Q: What are the target and the starting design?

A: The target is a DUF3108 domain-containing protein from Hydrogenivirga, possibly just one domain of it, and the binder is a nanobody. All structures and binding effects here come from computation rather than measurement.

Q: These are the sequences, each numbered sequentially.

Target: MKALVVLTLTALSLSPASDKFELKPYLFKSYERYIYDYREVFRGVRNTGRFEIVIRKKGKEYEVTIGGRYREWEGVVSERFTDASEVAGFVLMKSYFNHHWLIPLTRTLFSKALVKVLRAKNLDLSPGVKKLDEDTLRVVRKCKVGGLSGRMIEILKGKEVVFRLCLSPYTSLPTYVYKKSEEGNLYEIKLLEYSDLK

Starting nanobody: QVQLVESGGGLVQAGGTLKLSCAASGSIDDFLVMAWYRQAPGKQRELVASIFIIGGTRYADSVKGRFTISKDNAENTLYLRMNSLKPEDTAVYYCKALREERDELVAYWGQGTQVTVSS

The predicted pose of the binder on its target:
Amino acid sequence: MKALVVLTLTALSLSPASDKFELKPYLFKSYERYIYDYREVFRGVRNTGRFEIVIRKKGKEYEVTIGGRYREWEGVVSERFTDASEVAGFVLMKSYFNHHWLIPLTRTLFSKALVKVLRAKNLDLSPGVKKLDEDTLRVVRKCKVGGLSGRMIEILKGKEVVFRLCLSPYTSLPTYVYKKSEEGNLYEIKLLEYSDLK
Amino acid sequence: QVQLVESGGGLVQAGGTLKLSCAASGSIDDFLVMAWYRQAPGKQRELVASIFIIGGTRYADSVKGRFTISKDNAENTLYLRMNSLKPEDTAVYYCKALREERDELVAYWGQGTQVTVSS
């Protein structure tokens, strides 16, 4: 399966054709610009970051430019991809070597937890609650982040939310990710601005 | 702790084929990225190919179309199939795996396998 999963919701509520709710995560448009706000509590320390992601189609490829800051680090990277599935691996490798300001993206937008949710065979995005195992619930509800409507998928272990993901049919990337790790660290990225117009 | 051991290197004539293996001492299911690097004498170590946990691959321009990275989770092994080998591919090839442990990125490296391509 590719690094980024395309989801299609075809059984949403009846509405005019412009209201159809299709999720196409990581299926890039010809132009997209995202501004994200990032916050964390890592080993008891609160840190913040800010990121800009610009995606431009260049022939058969996509040029993805990621700029941002996190703690004392900042930077910009740009690279061309034929497939959106390549982006996550690229970001992870760059963050490890010398672009540490990318670490928040590996914890949120390109995290293992997000990949697991998107790969779920029976992902039902109708609002509701589903028991996944003895102590784990999945809650789906409506969300609106960055002015964009979508579906929020929450995972609870016991009575505690350990994961939140808002997916919008208007964007290729999530509009919100929250994660609580087993170590008790908290990570949150939230879309502030989005444009698909040059 | 995971140990990575490369094998399959050797001497081959230009135009030939080799298949490198990187056997892990434990499960590779949790590695976010696995990759092959190479280092020729007097040069810096360079990325050859990488594979992301959910299947995305990337290649250095110098090897695109000739090399194929793959993995087998059941066998805990990463592979590099190298076709149309050139003398410029002569290097020590290293396996690398990257995963998250206790909320930190941790890298594992193999000790390398020599590939020598004669003209």
């Amino acid at each position: 399966m590719k690094a980024l999963v395309v989801l299609t919701l075809t059984a949403l509520s009846l509405s005019p054709a412009s209201d159809k709710f299709e999720l196409k995560p990581y299926l890039f448009k010809s132009y997209e610009r995202y501004i994200y706000d990032y916050r964390e509590v890592f080993r008891g320390v609160r840190n913040t970051g800010r990121f800009e992601i610009v995606i431009r189609k260049k022939g058969k490829e996509y040029e993805v430019t990621i700029g941002g800051r996190y703690r004392e680090w900042e930077g910009v990277v740009s690279e061309r991809f034929t497939d959106a599935s390549e982006v996550a691996g690229f970001v992870l490798m760059k963050s490890y070597f010398n672009h540490h300001w990318l670490i928040p993206l590996t914890r949120t937008l390109f995290s293992k937890a997000l990949v697991k949710v998107l790969r779920a065979k029976n992902l039902d995005l109708s609002p509701g609650v589903k028991k996944l195992d003895e102590d784990t619930l999945r809650v789906v509800r409506k969300c609106k982040v960055g002015g964009l409507s979508g579906r929020m998928i929450e995972i609870l272990k016991g009575k505690e939310v350990v994961f939140r993901l808002c997916l919008s049919p208007y964007t290729s990337l999530p509009t919100y990710v929250y994660k609580k790790s087993e170590e008790g660290n908290l990570y949150e990225i939230k879309l502030l601005e989005y444009s698909d117009l040059k | 702790q995971v140990q990575l051991v490369e094998s399959g290197g050797g001497l081959v004539q230009a135009g030939g084929t080799l298949k490198l293996s990187c056997a892990a001492s434990g499960s590779i299911d949790d590695f976010l990225v696995m990759a092959w690097y190479r280092q020729a004498p007097g040069k810096q170590r360079e990325l050859v190919a990488s594979i992301f946990i959910i299947g995305g691959t990337r290649y250095a321009d110098s090897v695109k179309g000739r090399f194929t990275i793959s993995k087998d989770n059941a066998e805990n092994t990463l592979y590099l199939r190298m076709n149309s080998l050139k003398p410029e591919d002569t290097a020590v090839y290293y396996c690398k795996a990257l995963r998250e442990e206790r909320d930190e990125l941790v890298a594992y490296w193999g000790q390398g396998t020599q590939v020598t391509v004669s003209s």

How does the nanobody sit?

A: Its L32, V33, Y37, F52, K96 and L98 cover a largely hydrophobic helical surface formed by the target's A88, G89, L92, M93, Y96 and F97. Around this patch, nanobody D30, R58 and E104 form salt bridges, and D103 makes hydrogen bonds.

Q: What does D30N+L32I do in CDR1?

A: Predicted binding is greatly reduced. In the parent sequence, D30 pairs with target K112, and L32 touches target L92 and K112. The variant has no reliable pose, so either the lost charge or isoleucine's different branching could be responsible.

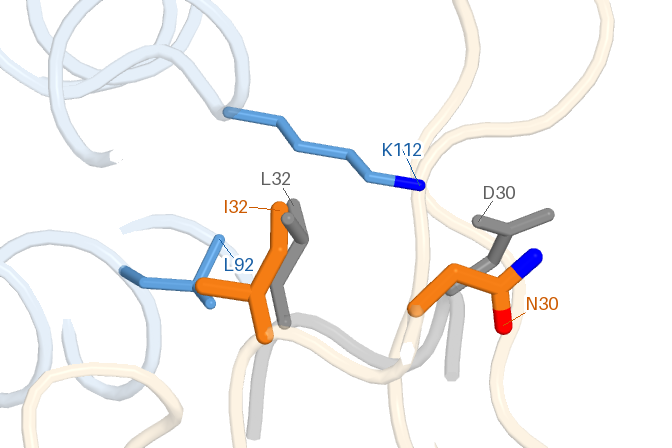
D30N+L32I near target L92 and K112, with old side chains gray, new ones orange and target residues blue. Throughout, dashed lines are the polar contacts of just the one model drawn; the text counts only contacts that most of the models share.

Q: And I54Y+E104R?

A: Predicted affinity falls, and the pose is uncertain. A bulky ring replaces CDR2's I54 against target V115 and R119, while CDR3's E104, which pairs with target R43, reverses charge. Crowding and repulsion are both plausible.

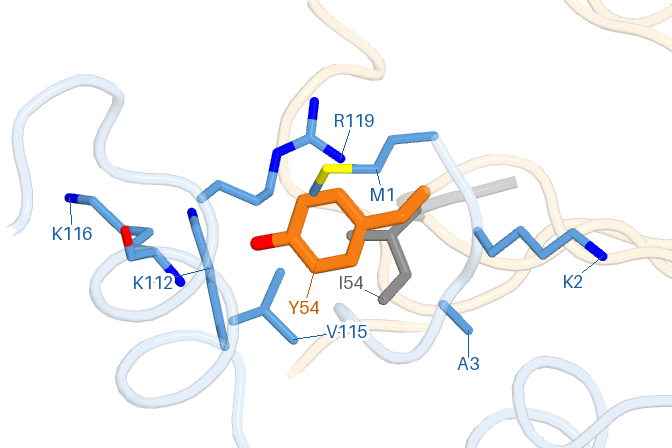
I54Y, overlaid on the parent pose, near target V115 and R119.

Q: How does L98R+L105V fare?

A: It is predicted to be strongly deleterious. Both CDR3 leucines lie against target L92, and L98 also meets target Y96. Adding charge and shortening a side chain may spoil this hydrophobic fit, though no dependable pose shows how.

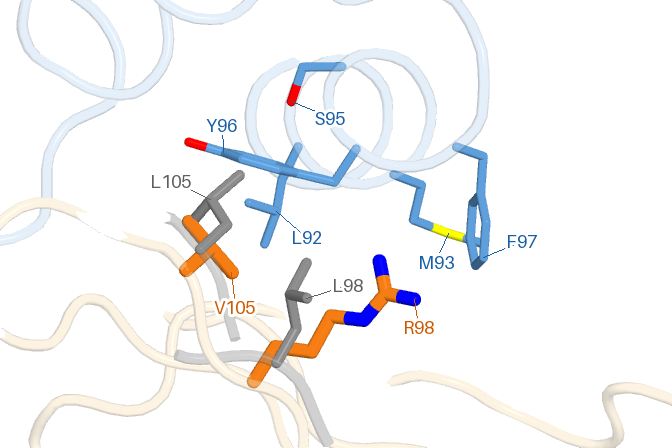
L98R+L105V beside target L92, M93 and Y96.

Q: What about L98R+E104Q?

A: Predicted affinity again drops sharply, with no trustworthy placement. Arginine brings charge to the same hydrophobic patch, and neutral glutamine cannot keep the salt bridge to target R43. Their effects cannot be separated.

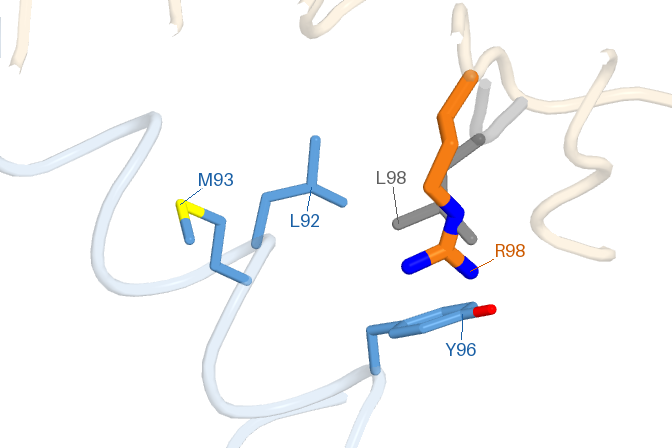
L98R beside target L92, M93 and Y96.

Q: What happens with V33L+L98E?

A: Predicted binding is much reduced, and the pose is unresolved. V33 rests on target L92 and M93, where leucine may be too large. Position 98 may tolerate neither charge, although both are tested only alongside other mutations.

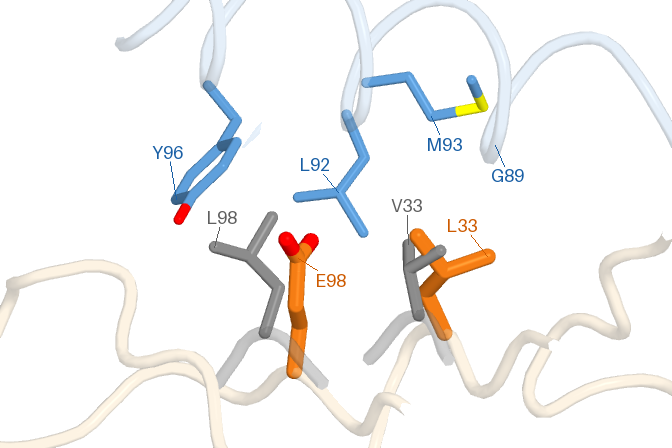
V33L+L98E near target G89, L92, M93 and Y96.

Q: How about I54K+E104G?

A: The pair is predicted to be highly deleterious. Lysine puts a positive charge where I54 touches target V115 and R119, and glycine removes the partner of target R43. Without a credible pose, both explanations remain tentative.

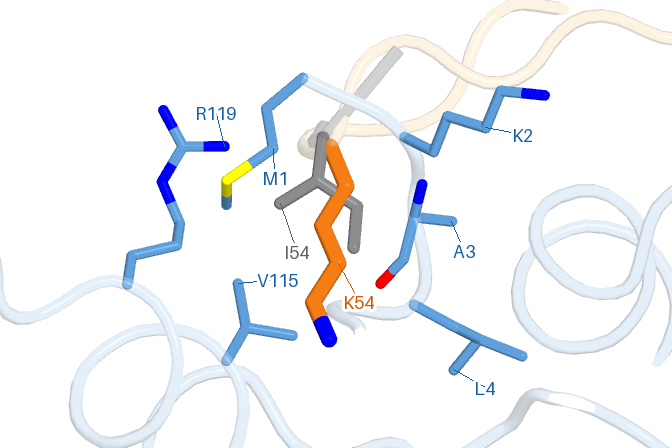
I54K, overlaid on the parent pose, near target V115 and R119.

Q: And F52I+E104S?

A: Predicted affinity falls, and the placement is doubtful. The F52 ring lies over the target's small A88 and G89, a surface isoleucine may cover less well. Serine also gives up the salt bridge to target R43.

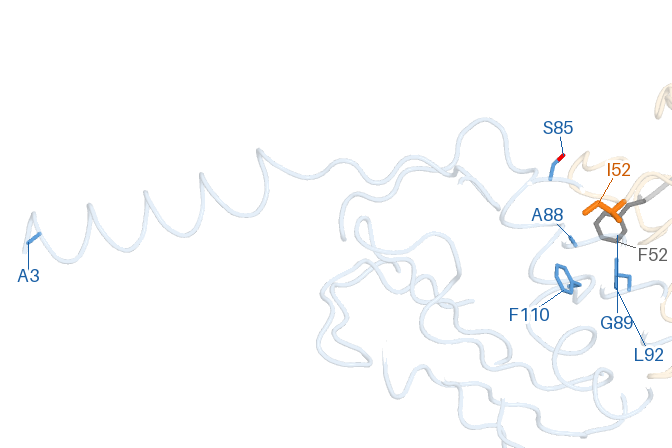
F52I near target A88, G89 and L92.

Q: What does E104K do alone?

A: Predicted binding is greatly reduced. This single mutation suffices to leave the pose uncertain, probably because attraction to target R43 becomes repulsion. Losing that salt bridge may contribute in every variant that replaces E104.

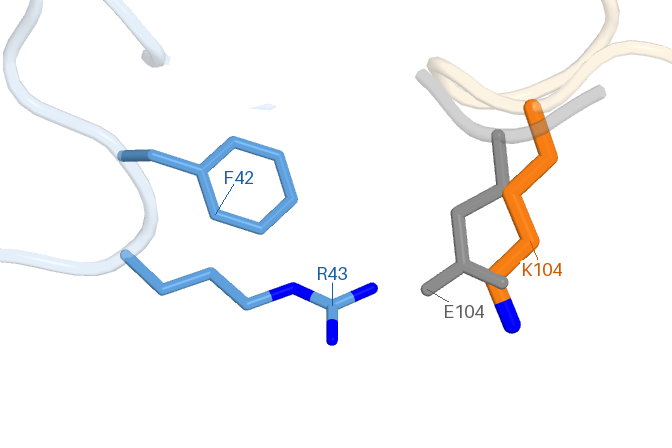
E104K beside target F42 and R43.

Q: What comes of V33A+F52L?

A: It is predicted to be deleterious. Both side chains shrink, which could leave gaps over target L92 and M93 for position 33, and over target A88 and G89 for position 52. No reliable pose confirms this.

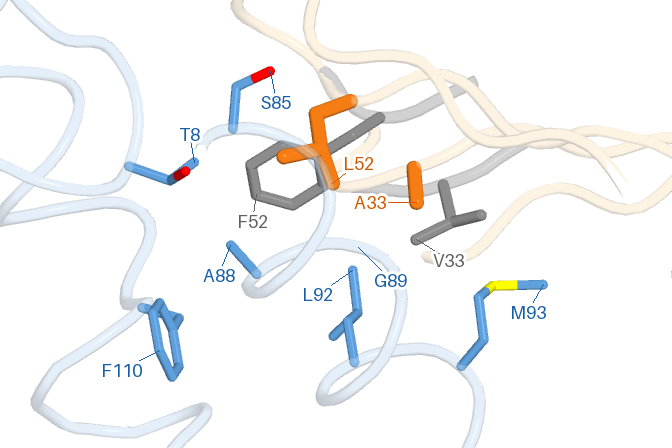
V33A+F52L near target A88, G89, L92 and M93.

Q: What about A107P in CDR3?

A: Predicted binding is essentially unchanged. Proline touches target Y96 just as alanine does, so the loop seems to tolerate its rigidity. The starting design remains the parent sequence.

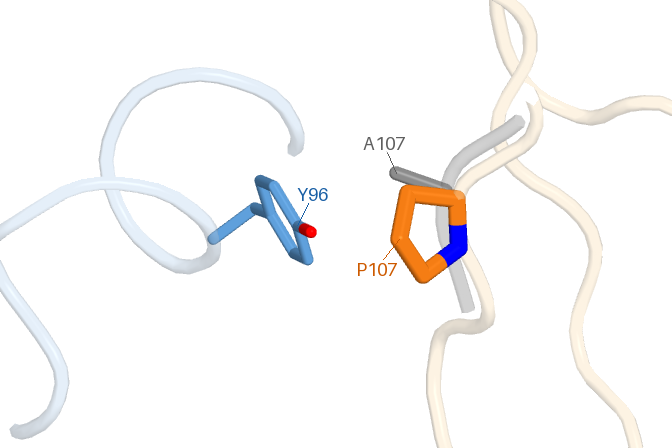
A107P beside target Y96.

Q: How does I54L+R58H fare in CDR2?

A: Predicted binding is improved, and this variant becomes the parent sequence. Leucine keeps the contacts with target V115 and R119. Histidine stays against target F81 but trades salt bridges with target E79 and E86 for a hydrogen bond to E79. Elsewhere, nanobody L98 gains contact with target M93, while R102 slips from target E183. These contacts do not clearly explain the gain.

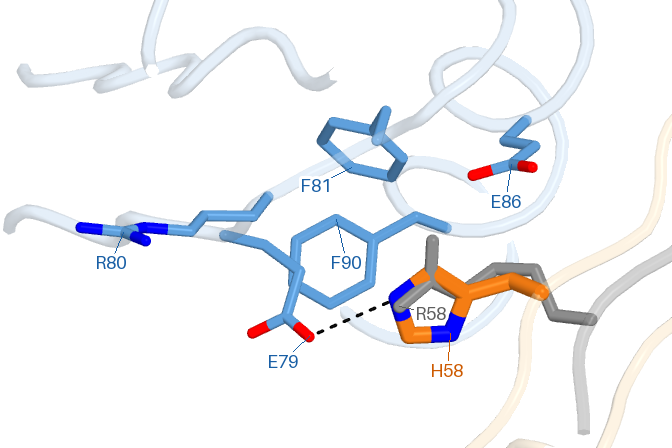
R58H near target E79, F81 and E86.

Q: And E100Y in CDR3?

A: Predicted affinity falls. E100 only grazes target T106, S111, K112 and K179, whereas tyrosine hydrogen-bonds to T106 and leans on target R107. However, nanobody L105 loses contact with target L92. That loss, or removing an acid near two lysines, may outweigh the new contacts.

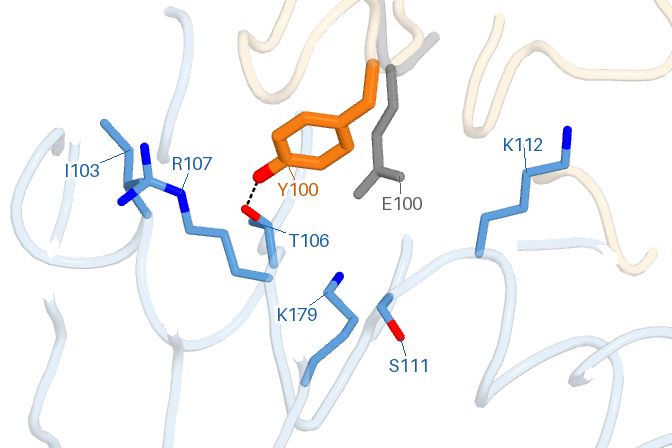
E100Y near target T106, R107, K112 and K179.

Q: What does E100D+D103Y do?

A: It is predicted to be strongly deleterious, with an uncertain pose. Position 100 keeps its charge but shortens. D103 hydrogen-bonds to target S181, N185 and Y187, and tyrosine probably cannot reproduce that network, even though it removes a like charge near target E183. Neither mutation is isolated.

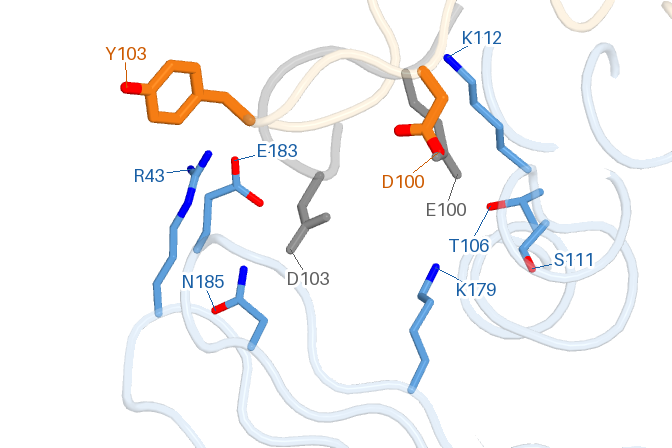
E100D+D103Y, overlaid on the parent pose, near target K112, K179, E183 and N185.

Q: What happens with F52Y+A107G?

A: Predicted affinity rises greatly, making this the new parent sequence. Tyrosine keeps an aromatic ring on target A88 and L92 but loses contact with G89, and glycine hardly reaches target Y96. Meanwhile, nanobody K96 gains a hydrogen bond to target Y96, and E100 settles against target K112, hydrogen-bonding to its backbone. A small shift in CDR3 may explain this, but neither mutation can take sole credit.

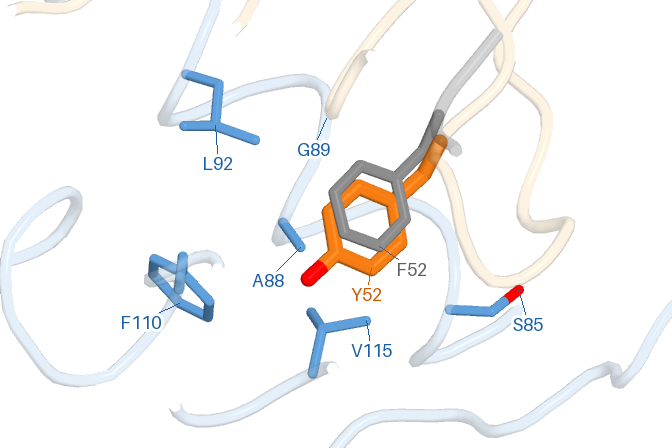
F52Y near target A88, G89 and L92.

Q: What about the reversion H58R?

A: It is predicted to be beneficial and is carried forward. In this parent sequence, histidine hydrogen-bonds to target E79 and E86. Arginine forms salt bridges with both, stays against target F81 and hydrogen-bonds to the backbone of target R80. Nanobody L54 and L105 also gain contacts with target T8 and T106, respectively, while D103 leaves target E183. A long cation seems to suit this acidic spot, suggesting that I54L drives the gain in I54L+R58H, although the backgrounds differ.

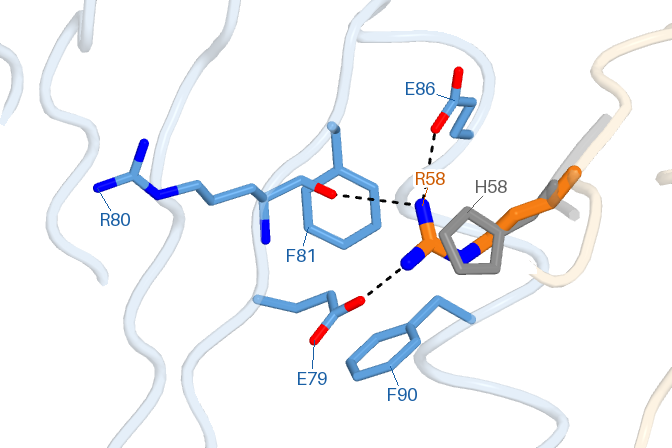
H58R near target E79, R80, F81 and E86.

Q: And L54Y+R102G?

A: Predicted binding is reduced. Tyrosine keeps target V115 and R119 but loses leucine's contacts with target L7 and T8. Position 102 has little contact before or after. Nanobody D103 gains a backbone hydrogen bond to target E183, but I53 leaves target V115, L105 leaves T106, and E100 loses its hydrogen bond to K112. A bulkier ring or a looser loop could be the cause.

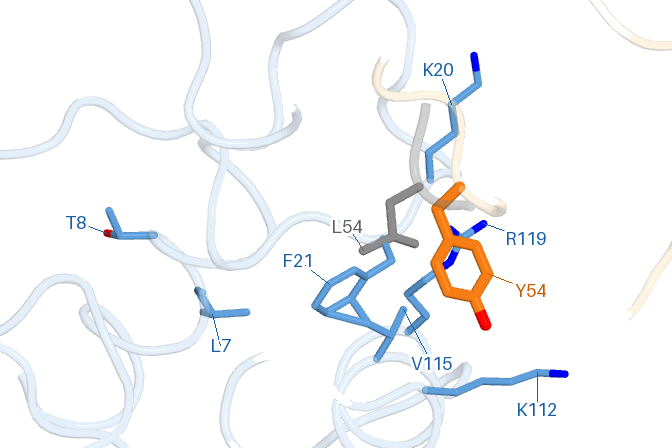
L54Y near target L7, T8, V115 and R119.

Q: Which design is best overall?

A: The one carrying F52Y+I54L+A107G, with R58 restored. Its predicted binding is greatly improved over the start, and its interface is modelled with confidence.

Final nanobody: QVQLVESGGGLVQAGGTLKLSCAASGSIDDFLVMAWYRQAPGKQRELVASIYILGGTRYADSVKGRFTISKDNAENTLYLRMNSLKPEDTAVYYCKALREERDELVGYWGQGTQVTVSS

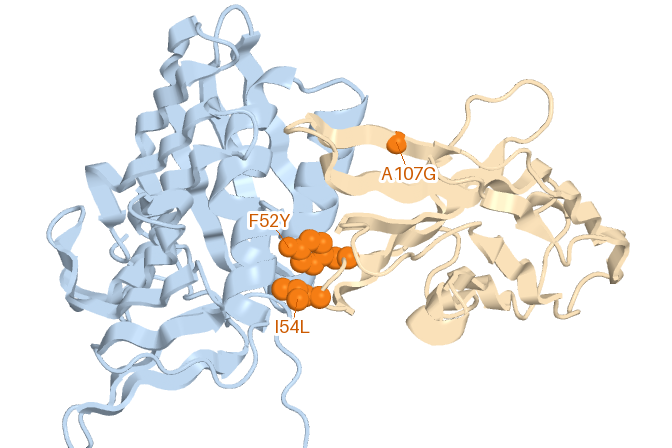
The whole final complex, target pale blue and nanobody pale orange, with side chains that differ from the start as orange spheres.

Q: What does this target want from a binder?

A: The predictions favor hydrophobic cover for target L92, M93, Y96 and F97, supplied by nanobody L32, V33, Y37, L98 and L105. They favor an aromatic ring at position 52 and leucine at 54, against target L7, T8, V115 and R119. Position 107 needs little side chain, with glycine favored together with Y52.

Around that core, they favor matched polar partners, with the clearest evidence for R58 at target E79 and E86, and E104 at target R43. The best design also pairs nanobody D30 and E100 with target K112, K96 with target Y96, and D103 with target S181, N185 and Y187.

The predictions argue against lysine at 104 and tyrosine at 100. From paired mutations only, they also discourage charge at 98, tyrosine or lysine at 54, aliphatic residues at 52, resizing V33, and replacing D30 or D103.